Substitutions in a minibinder against a RelE/ParE family toxin

The target was a type II toxin-antitoxin system RelE/ParE family toxin, with the sequence: MAIKTFRQSWLEEFWHTGKHKRAPAELEARLLRKMDMLNRAAALKDLQAPPSNRLHALRGDREGQWAISVSGSWRLCFRFQAGDIFDLELVQYH

The starting minibinder had the sequence: MITDREFDRFIDFLDGNYDLEGLALFARSLARVDDAVFENPGLRDMALAYYEYAFRQLGRDPRYAAEYELLRRDARRFEEFRRYFGF

Here is the predicted structure of the unmutated complex.
């Protein structure tokens, strides 16, 4: 499983460099760990651990997407196709 | 009382330490978490995930009966937890 595309260009830059001014500063390390988890998982179901990922399919305007939690305020949303991750974006709850 | 930021950091710790001892610590800590923390949907979702996992794991092991009882006591705080136990 690998991250193939990003919905946000700043998130793609962050993924490749480990730093970006738009990344929440207090979350940089955790965000990188979660993205690495997405890029290295053998199957989608492996993202059920740790339990805090709260892996789930999204509904409504985001039908066809999946999410994992990064923090109480942030989640990573993505599409899963052909064993890979597409349209990865960081989304704030509210 | 445990605040939003403190609970979020505690979840980060649990993500690397969710063996039986870590889950027992979660169970013992839950009463110290301010109810207001769970007005944040993301924190509530992560707490529910760990609660469900802890309940299954600790309930299978008599060494953690005290921590299991703490989880049962705290179930009344949340509709999701109440539905899980059938309250």
């Amino acid at each position: 499983m690998a991250i193939k595309t990003f919905r946000q260009s700043w998130l793609e830059e962050f993924w490749h460099t480990g730093k970006h001014k738009r990344a929440p500063a207090e979350l940089e390390a955790r965000l990188l760990r979660k993205m690495d988890m997405l890029n290295r998982a053998a199957a989608l179901k492996d993202l059920q651990a740790p339990p805090s990922n709260r892996l789930h399919a999204l509904r409504g305007d985001r039908e066809g997407q999946w999410a994992i939690s990064v923090s109480g305020s942030w989640r990573l949303c993505f599409r899963f196709q052909a064993g890979d991750i597409f349209d990865l974006e960081l989304v704030q709850y509210h | 009382m445990i605040t939003d930021r403190e609970f979020d950091r505690f979840i980060d710790f649990l993500d690397g330490n969710y063996d039986l001892e870590g889950l027992a610590l979660f169970a013992r800590s839950l009463a110290r978490v301010d109810d207001a923390v769970f007005e944040n949907p993301g924190l509530r979702d992560m707490a529910l995930a760990y609660y469900e996992y802890a309940f299954r794991q600790l309930g299978r092991d008599p060494r953690y009966a005290a921590e299991y009882e703490l989880l049962r006591r705290d179930a009344r705080r949340f509709e999701e937890f109440r539905r899980y136990f059938g309250f």

All structures and effects described here came from computation, and none was measured in an experiment.

Trial 1 introduced N40Q/Y50E into the starting binder, and predicted binding dropped sharply. Binder Y50, on helix 4, had rested against target P51 and S52, while N40, in a binder loop, had only grazed target G72. The variant could not be placed reliably on the target. Trading an aromatic ring for a charge beside a proline was the likelier cause, although the two substitutions were not separated.

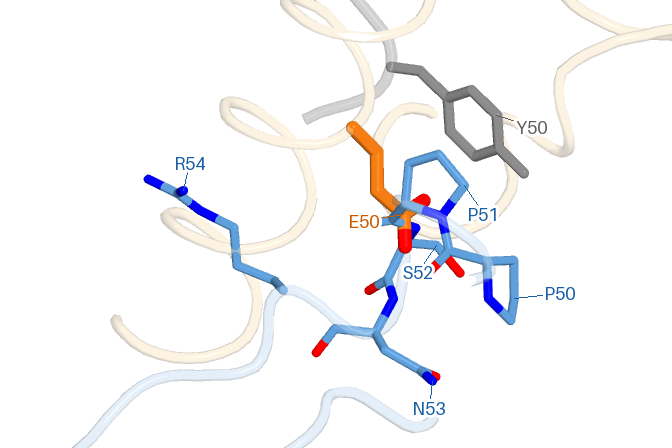
Y50E near target P50, P51 and S52, with the variant laid onto the earlier design's pose and the old side chain in gray, the new one in orange and target residues in blue. Throughout, dashed lines are the polar contacts of just the one model drawn; the text follows the consensus of the predictions, so the two can differ.

In trial 2 the binder acquired M46F, and the complex was predicted to be much less stable. Binder M46, on helix 4, had lain against target S52 and S71, and with phenylalanine there no dependable binding arrangement emerged. A flexible methionine may have fitted between these small residues in a way that a rigid ring could not.

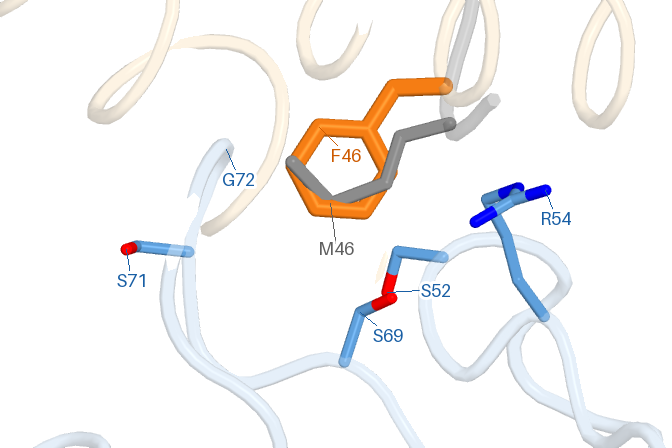
M46F with target S52, R54, S69, S71 and G72.

Trial 3 tested L43H, which was predicted to impair binding. The leucine, on binder helix 4, had covered target G72, whereas histidine made no lasting contact. Glycine leaves its backbone accessible, and a nonpolar side chain plausibly suited that surface better than a polar ring did.

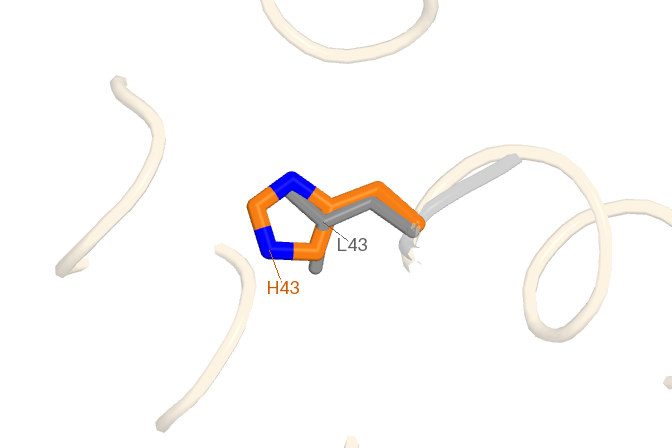
L43H, with the old binder laid onto the new pose and no target residue near enough to draw.

For trial 4, the calculations indicated that R5G/A49H strongly disfavored complex formation. Binder R5, on helix 1, had no stable partner, but binder A49, on helix 4, had sat against target P51. The variant had no trustworthy pose from which to read new contacts. Histidine may have crowded the proline, glycine may have loosened helix 1, or both may have happened.

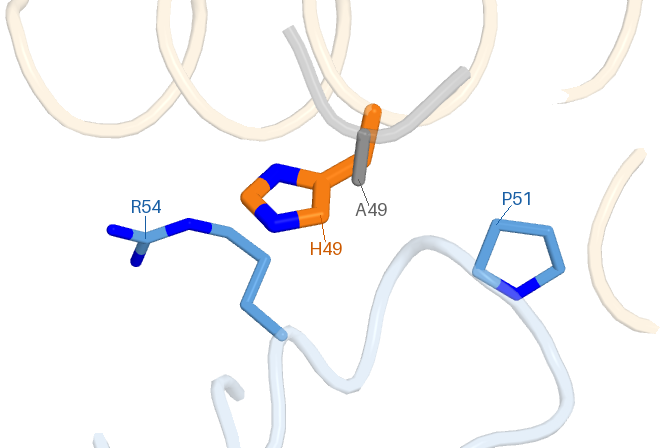
A49H with target P51 and R54.

Given A49L alone in trial 5, predicted binding fell steeply. The binder again lacked a well-defined position once the alanine facing target P51 had been enlarged. Leucine is nonpolar and forms helices readily, so its bulk was the most plausible problem, a reading that also fitted histidine in trial 4.

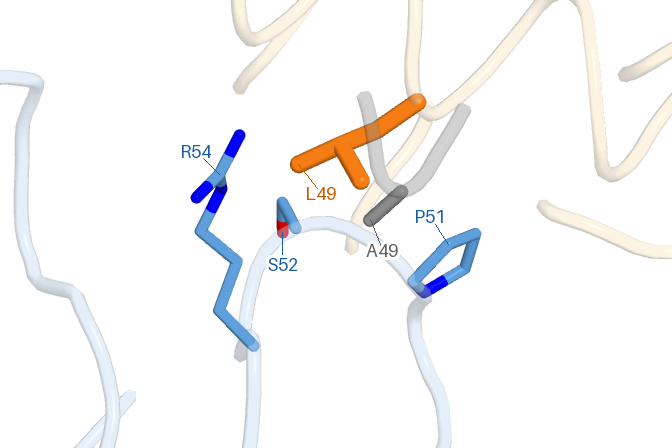
A49L with target P51, S52 and R54.

With D8L in trial 6, the modelled complex was far less stable. Binder D8, on helix 1, had formed a salt bridge with target R30 and a hydrogen bond to the backbone of target G72. Leucine could do neither and leaned on target S71 instead. Binder D15 picked up a salt bridge with target R30, and binder D45 a backbone hydrogen bond with target R54, but these apparently did not make up for the lost carboxylate.

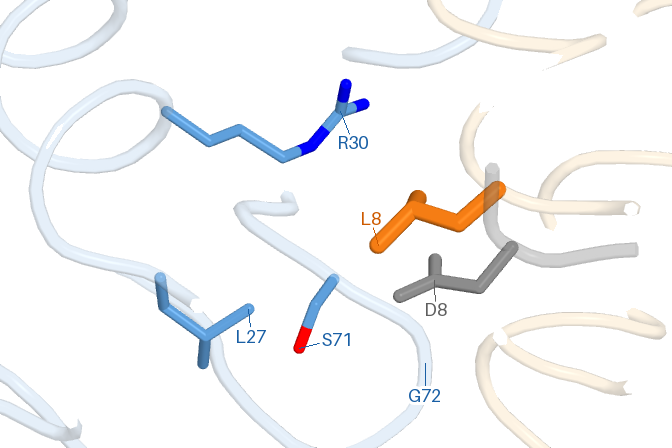
D8L with target L27, R30, S71 and G72.

Trial 7 made F55R, still on the starting design, and it was predicted to improve binding. Neither phenylalanine nor arginine at this position on binder helix 4 held a steady contact with the target, so the contacts did not explain the gain. An indirect effect on the binder's fold or surface charge was possible. The F55R design became the running best.

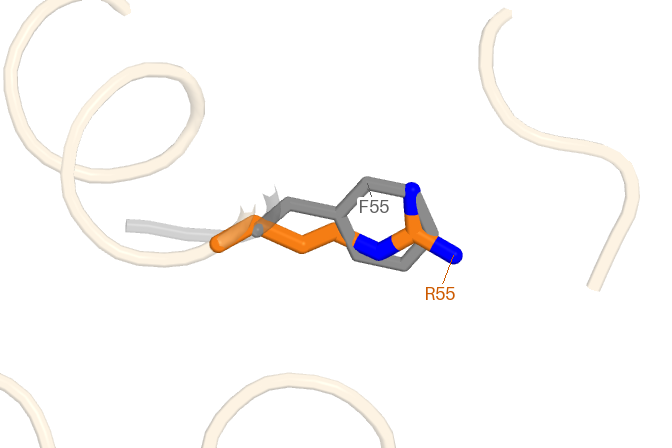
F55R, with no target residue near enough to draw.

Trial 8 added M46F to the F55R design, and the calculations showed it strongly disfavoring the complex. In the running best, binder M46 touched target S69 as well as S52 and S71. With phenylalanine the binder's placement became uncertain, as in trial 2, so F55R had not made the ring acceptable.

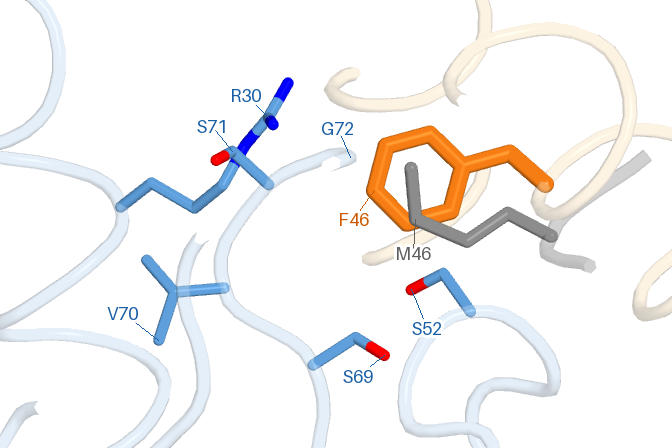
M46F with target S52, S69, V70 and S71 among the surrounding residues.

Under G16E in trial 9, predicted binding dropped far below that of the running best. Binder G16, on helix 1, had no persistent contact, and the glutamate reached target R33 to form a salt bridge. However, binder D8 lost its hydrogen bond to the target G72 backbone, and binder D12 no longer lay against target R30. The new charge pair may have drawn helix 1 out of a better position, costing more than it supplied.

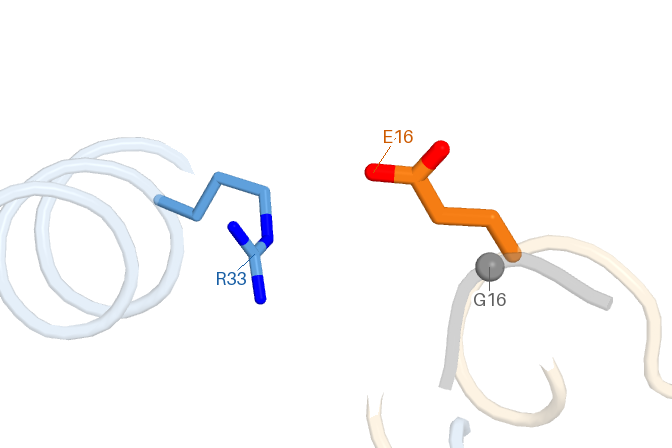
G16E with target R33.

When the binder took on L43I in trial 10, the complex was expected to be much less stable. Isoleucine did not keep the leucine's contact with target G72, and the hydrogen bond from binder D8 to that residue's backbone also disappeared. The two side chains are equal in size and both nonpolar, but isoleucine branches closer to the backbone. Together with L43H, this suggested that the site depended on leucine's particular shape.

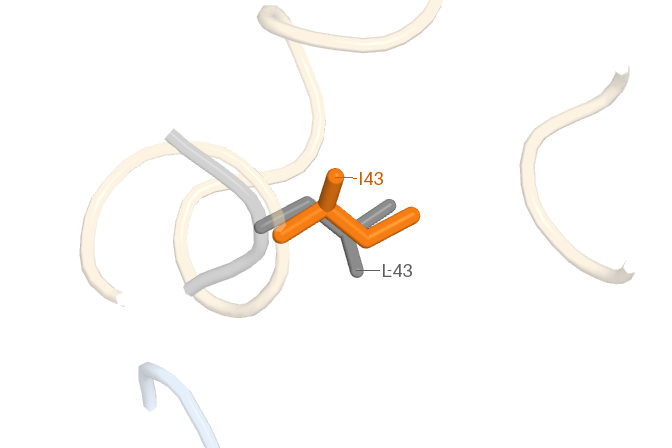
L43I, with the old binder laid onto the new pose and no target residue within drawing range.

Trial 11 tried M46W, which was predicted to impair binding severely. Tryptophan kept the methionine's contacts with target S52, S69 and S71, extended to target R54 and V70, and hydrogen bonded to S69 and the S52 backbone. Meanwhile binder D8 lost its hydrogen bond to target G72, binder L43 came away from the same glycine, and binder A49 left target R54. The large ring seemed to gain its own contacts by displacing those of its neighbors.

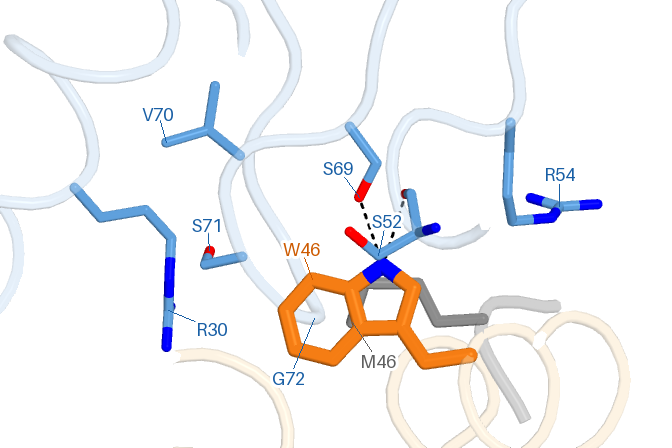
M46W with target S52, R54, S69, V70, S71 and G72.

In trial 12, D8E/D45Q was calculated to weigh heavily against complex formation. Binder D8 had engaged target R30 and G72 through a salt bridge and hydrogen bonds, while the longer glutamate only brushed target R30 and S71. On binder helix 4, Q45 lay more fully against target R54 than the aspartate had. Packing was lost between binder D12 and target R30, binder L43 and target G72, and binder M46 and target S69. Charge alone may have been insufficient at position 8, although D45Q could have shared the blame.

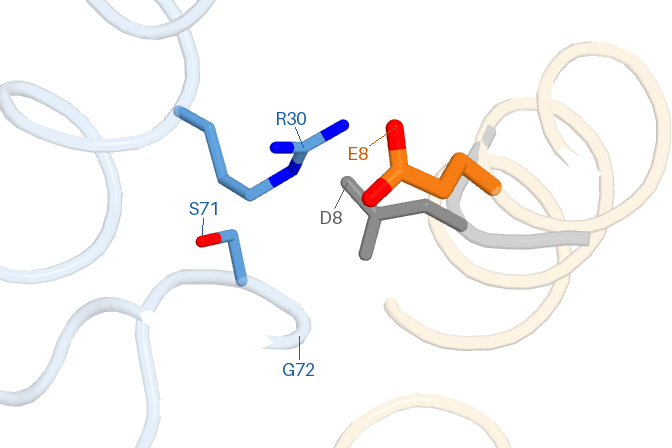
D8E with target R30, S71 and G72.

Trial 13 combined R5Q/M46Q, and predicted binding declined greatly. Binder R5 had made a glancing contact with target E26 in the running best, which glutamine did not maintain. Binder Q46 stayed against target S52 but gave up S69 and S71. Glutamine resembles methionine in length and flexibility, so its polar tip may have packed less well there, though its effect was not isolated from that of R5Q.

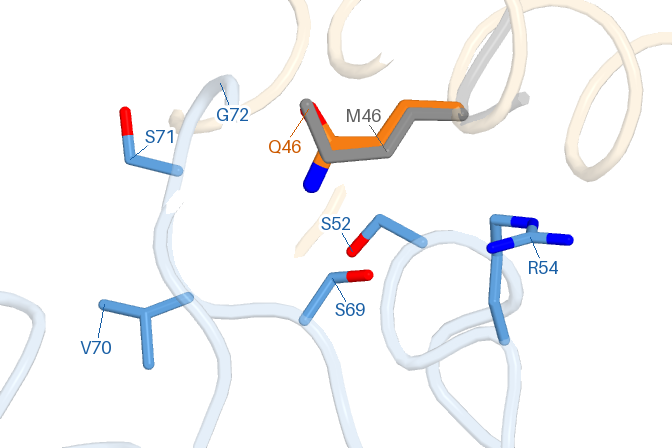
M46Q with target S52, S69, S71 and nearby residues.

With A49G/F87R in trial 14, the complex was predicted to be more stable. Binder A49 had pressed on target P51 and R54, and glycine touched them only lightly. Binder position 87, in the terminal loop, had no steady contact before or after. Elsewhere, binder N40 settled against target G72, binder P41 met target Y93, and binder D45 formed a hydrogen bond to that tyrosine. Removing the methyl group may have let helix 4 seat better, which would fit the results for larger residues at position 49, but neither substitution could be credited alone. Both were carried forward with F55R as the running best.

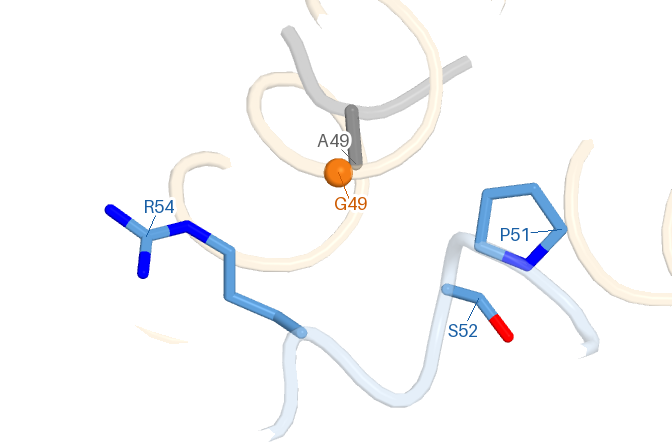
A49G with target P51, S52 and R54.

Trial 15 introduced Y50I, which was expected to weaken binding greatly. The binder's tyrosine had lain across target P51 and S52, and isoleucine found no lasting contact. Aromatic rings stack well on proline, and a shorter, branched side chain probably lacked the reach and flat face to do so. The same missing ring could account for trial 1.

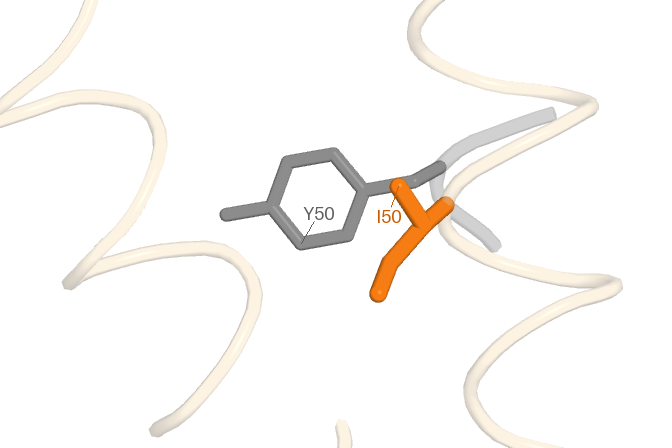
Y50I, with the old binder laid onto the new pose and no target residue close enough to show.

Trial 16 placed M46F in the running best, and the calculations indicated that it strongly disfavored the complex. This time the phenylalanine had a defined position, keeping the methionine's contacts with target S52, S69 and S71 and adding target G72. Binder D8 gained a backbone hydrogen bond with target R30, and binder D45 a salt bridge with target R54. However, binder N40 and L43 both left target G72, and binder P41 left target Y93. As with tryptophan, the ring appeared to fit at the expense of the surrounding packing.

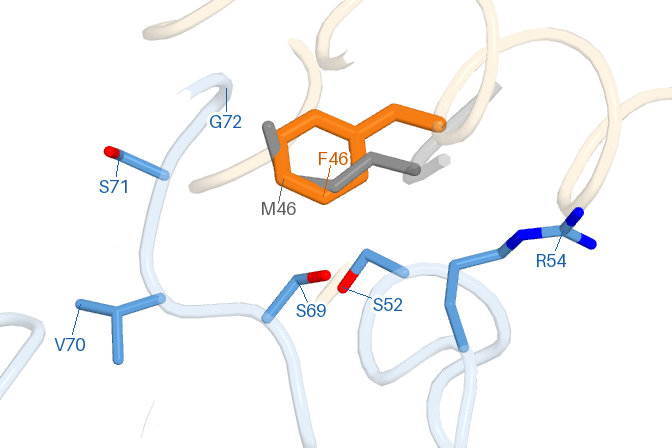
M46F with target S52, R54, S69, V70, S71 and G72.

Given M46F/D74Q in trial 17, predicted binding fell markedly. Binder position 74, on helix 5, had no stable target contact in either form. Binder F46 touched target V70 in addition to the serines, while binder D12 lost its packing against target R30 and binder D15 its salt bridge with target K34. The phenylalanine was the probable cause, since it had been harmful alone, and here the disturbance reached helix 1.

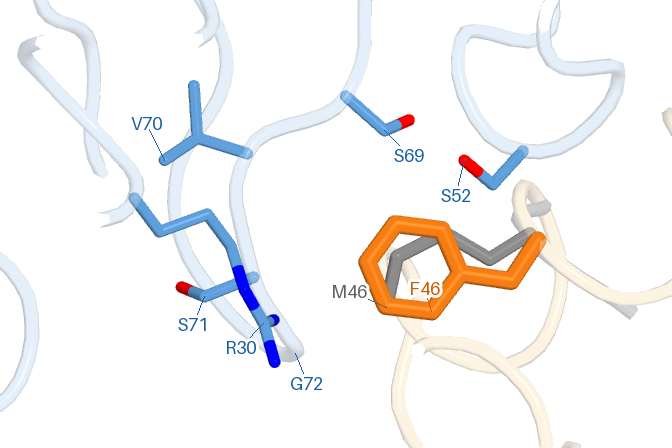
M46F with target R30, S52, S69, V70, S71 and G72.

In trial 18 the binder acquired A31E/M46F, and the computed complex was far less stable. Neither alanine nor glutamate at position 31, on binder helix 2, engaged the target steadily. Binder F46 met the same target serines as methionine had, but binder N40 lost target G72, and binder P41 and D45 lost their packing and hydrogen bond with target Y93. These were the contacts gained in trial 14, and the running best was retained.

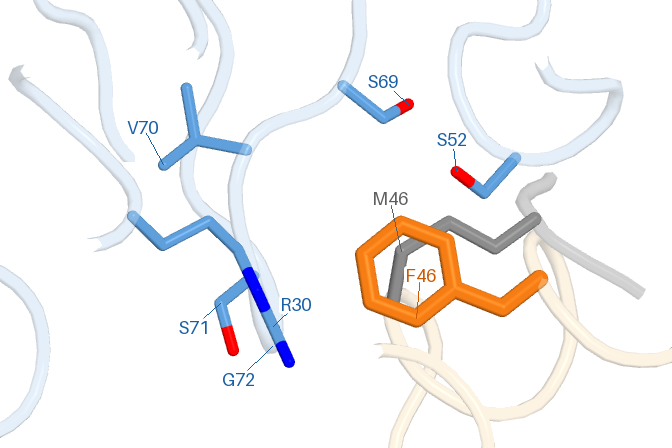
M46F beside target S52, S69, S71 and their neighbors.

The best design overall carried A49G/F55R/F87R. It was predicted to bind far better than the starting design, with a confidently modelled interface, and had the sequence: MITDREFDRFIDFLDGNYDLEGLALFARSLARVDDAVFENPGLRDMALGYYEYARRQLGRDPRYAAEYELLRRDARRFEEFRRYFGR

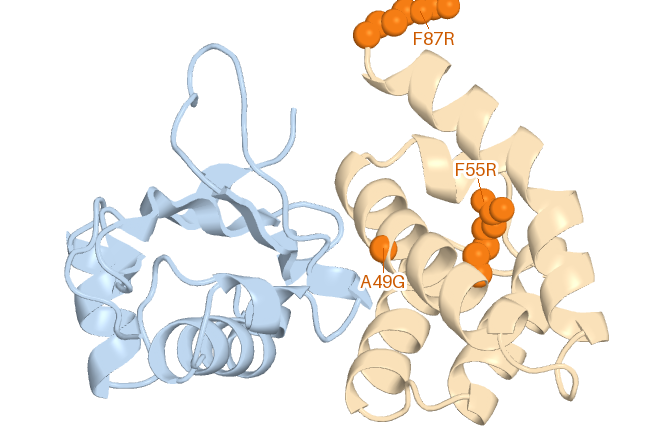
The whole final complex, with the target in pale blue, the binder in pale orange and the side chains that differ from the start (A49G/F55R/F87R) as orange spheres.

The predictions favored a binder that presented an acidic face on helix 1 to the target's basic helix. Binder D8 paired with target R30, binder D12 with target R30 and R33, and binder D15 with target K34, while also hydrogen bonding to target S52. Position 8 did best as aspartate, compared with leucine or with glutamate in a double substitution. The roles of D12 and D15 rested on modelled contacts alone, since neither was varied.

The predictions also favored aromatic rings around target P50 and P51, supplied by binder Y18, Y50 and Y53, of which only Y50 was tested. Along binder helix 4, they preferred leucine at 43 against target G72, a flexible methionine at 46 among target S52, S69 and S71, and a very small residue at 49. In the best design, binder N40 added to the cover of target G72, binder P41 and D45 reached target Y93, and binder D45 and L48 lay against target R54. The arginines at binder positions 55 and 87 were kept without any steady contact to explain them.

The changes to avoid, on these predictions, were a ring at binder position 46, bulk at 49, loss of the ring at 50, even a conservative replacement of L43, and an extra acid at 16. Several disfavored substitutions made attractive new contacts while established ones nearby were lost, so a substitution was best judged by what happened across the whole interface.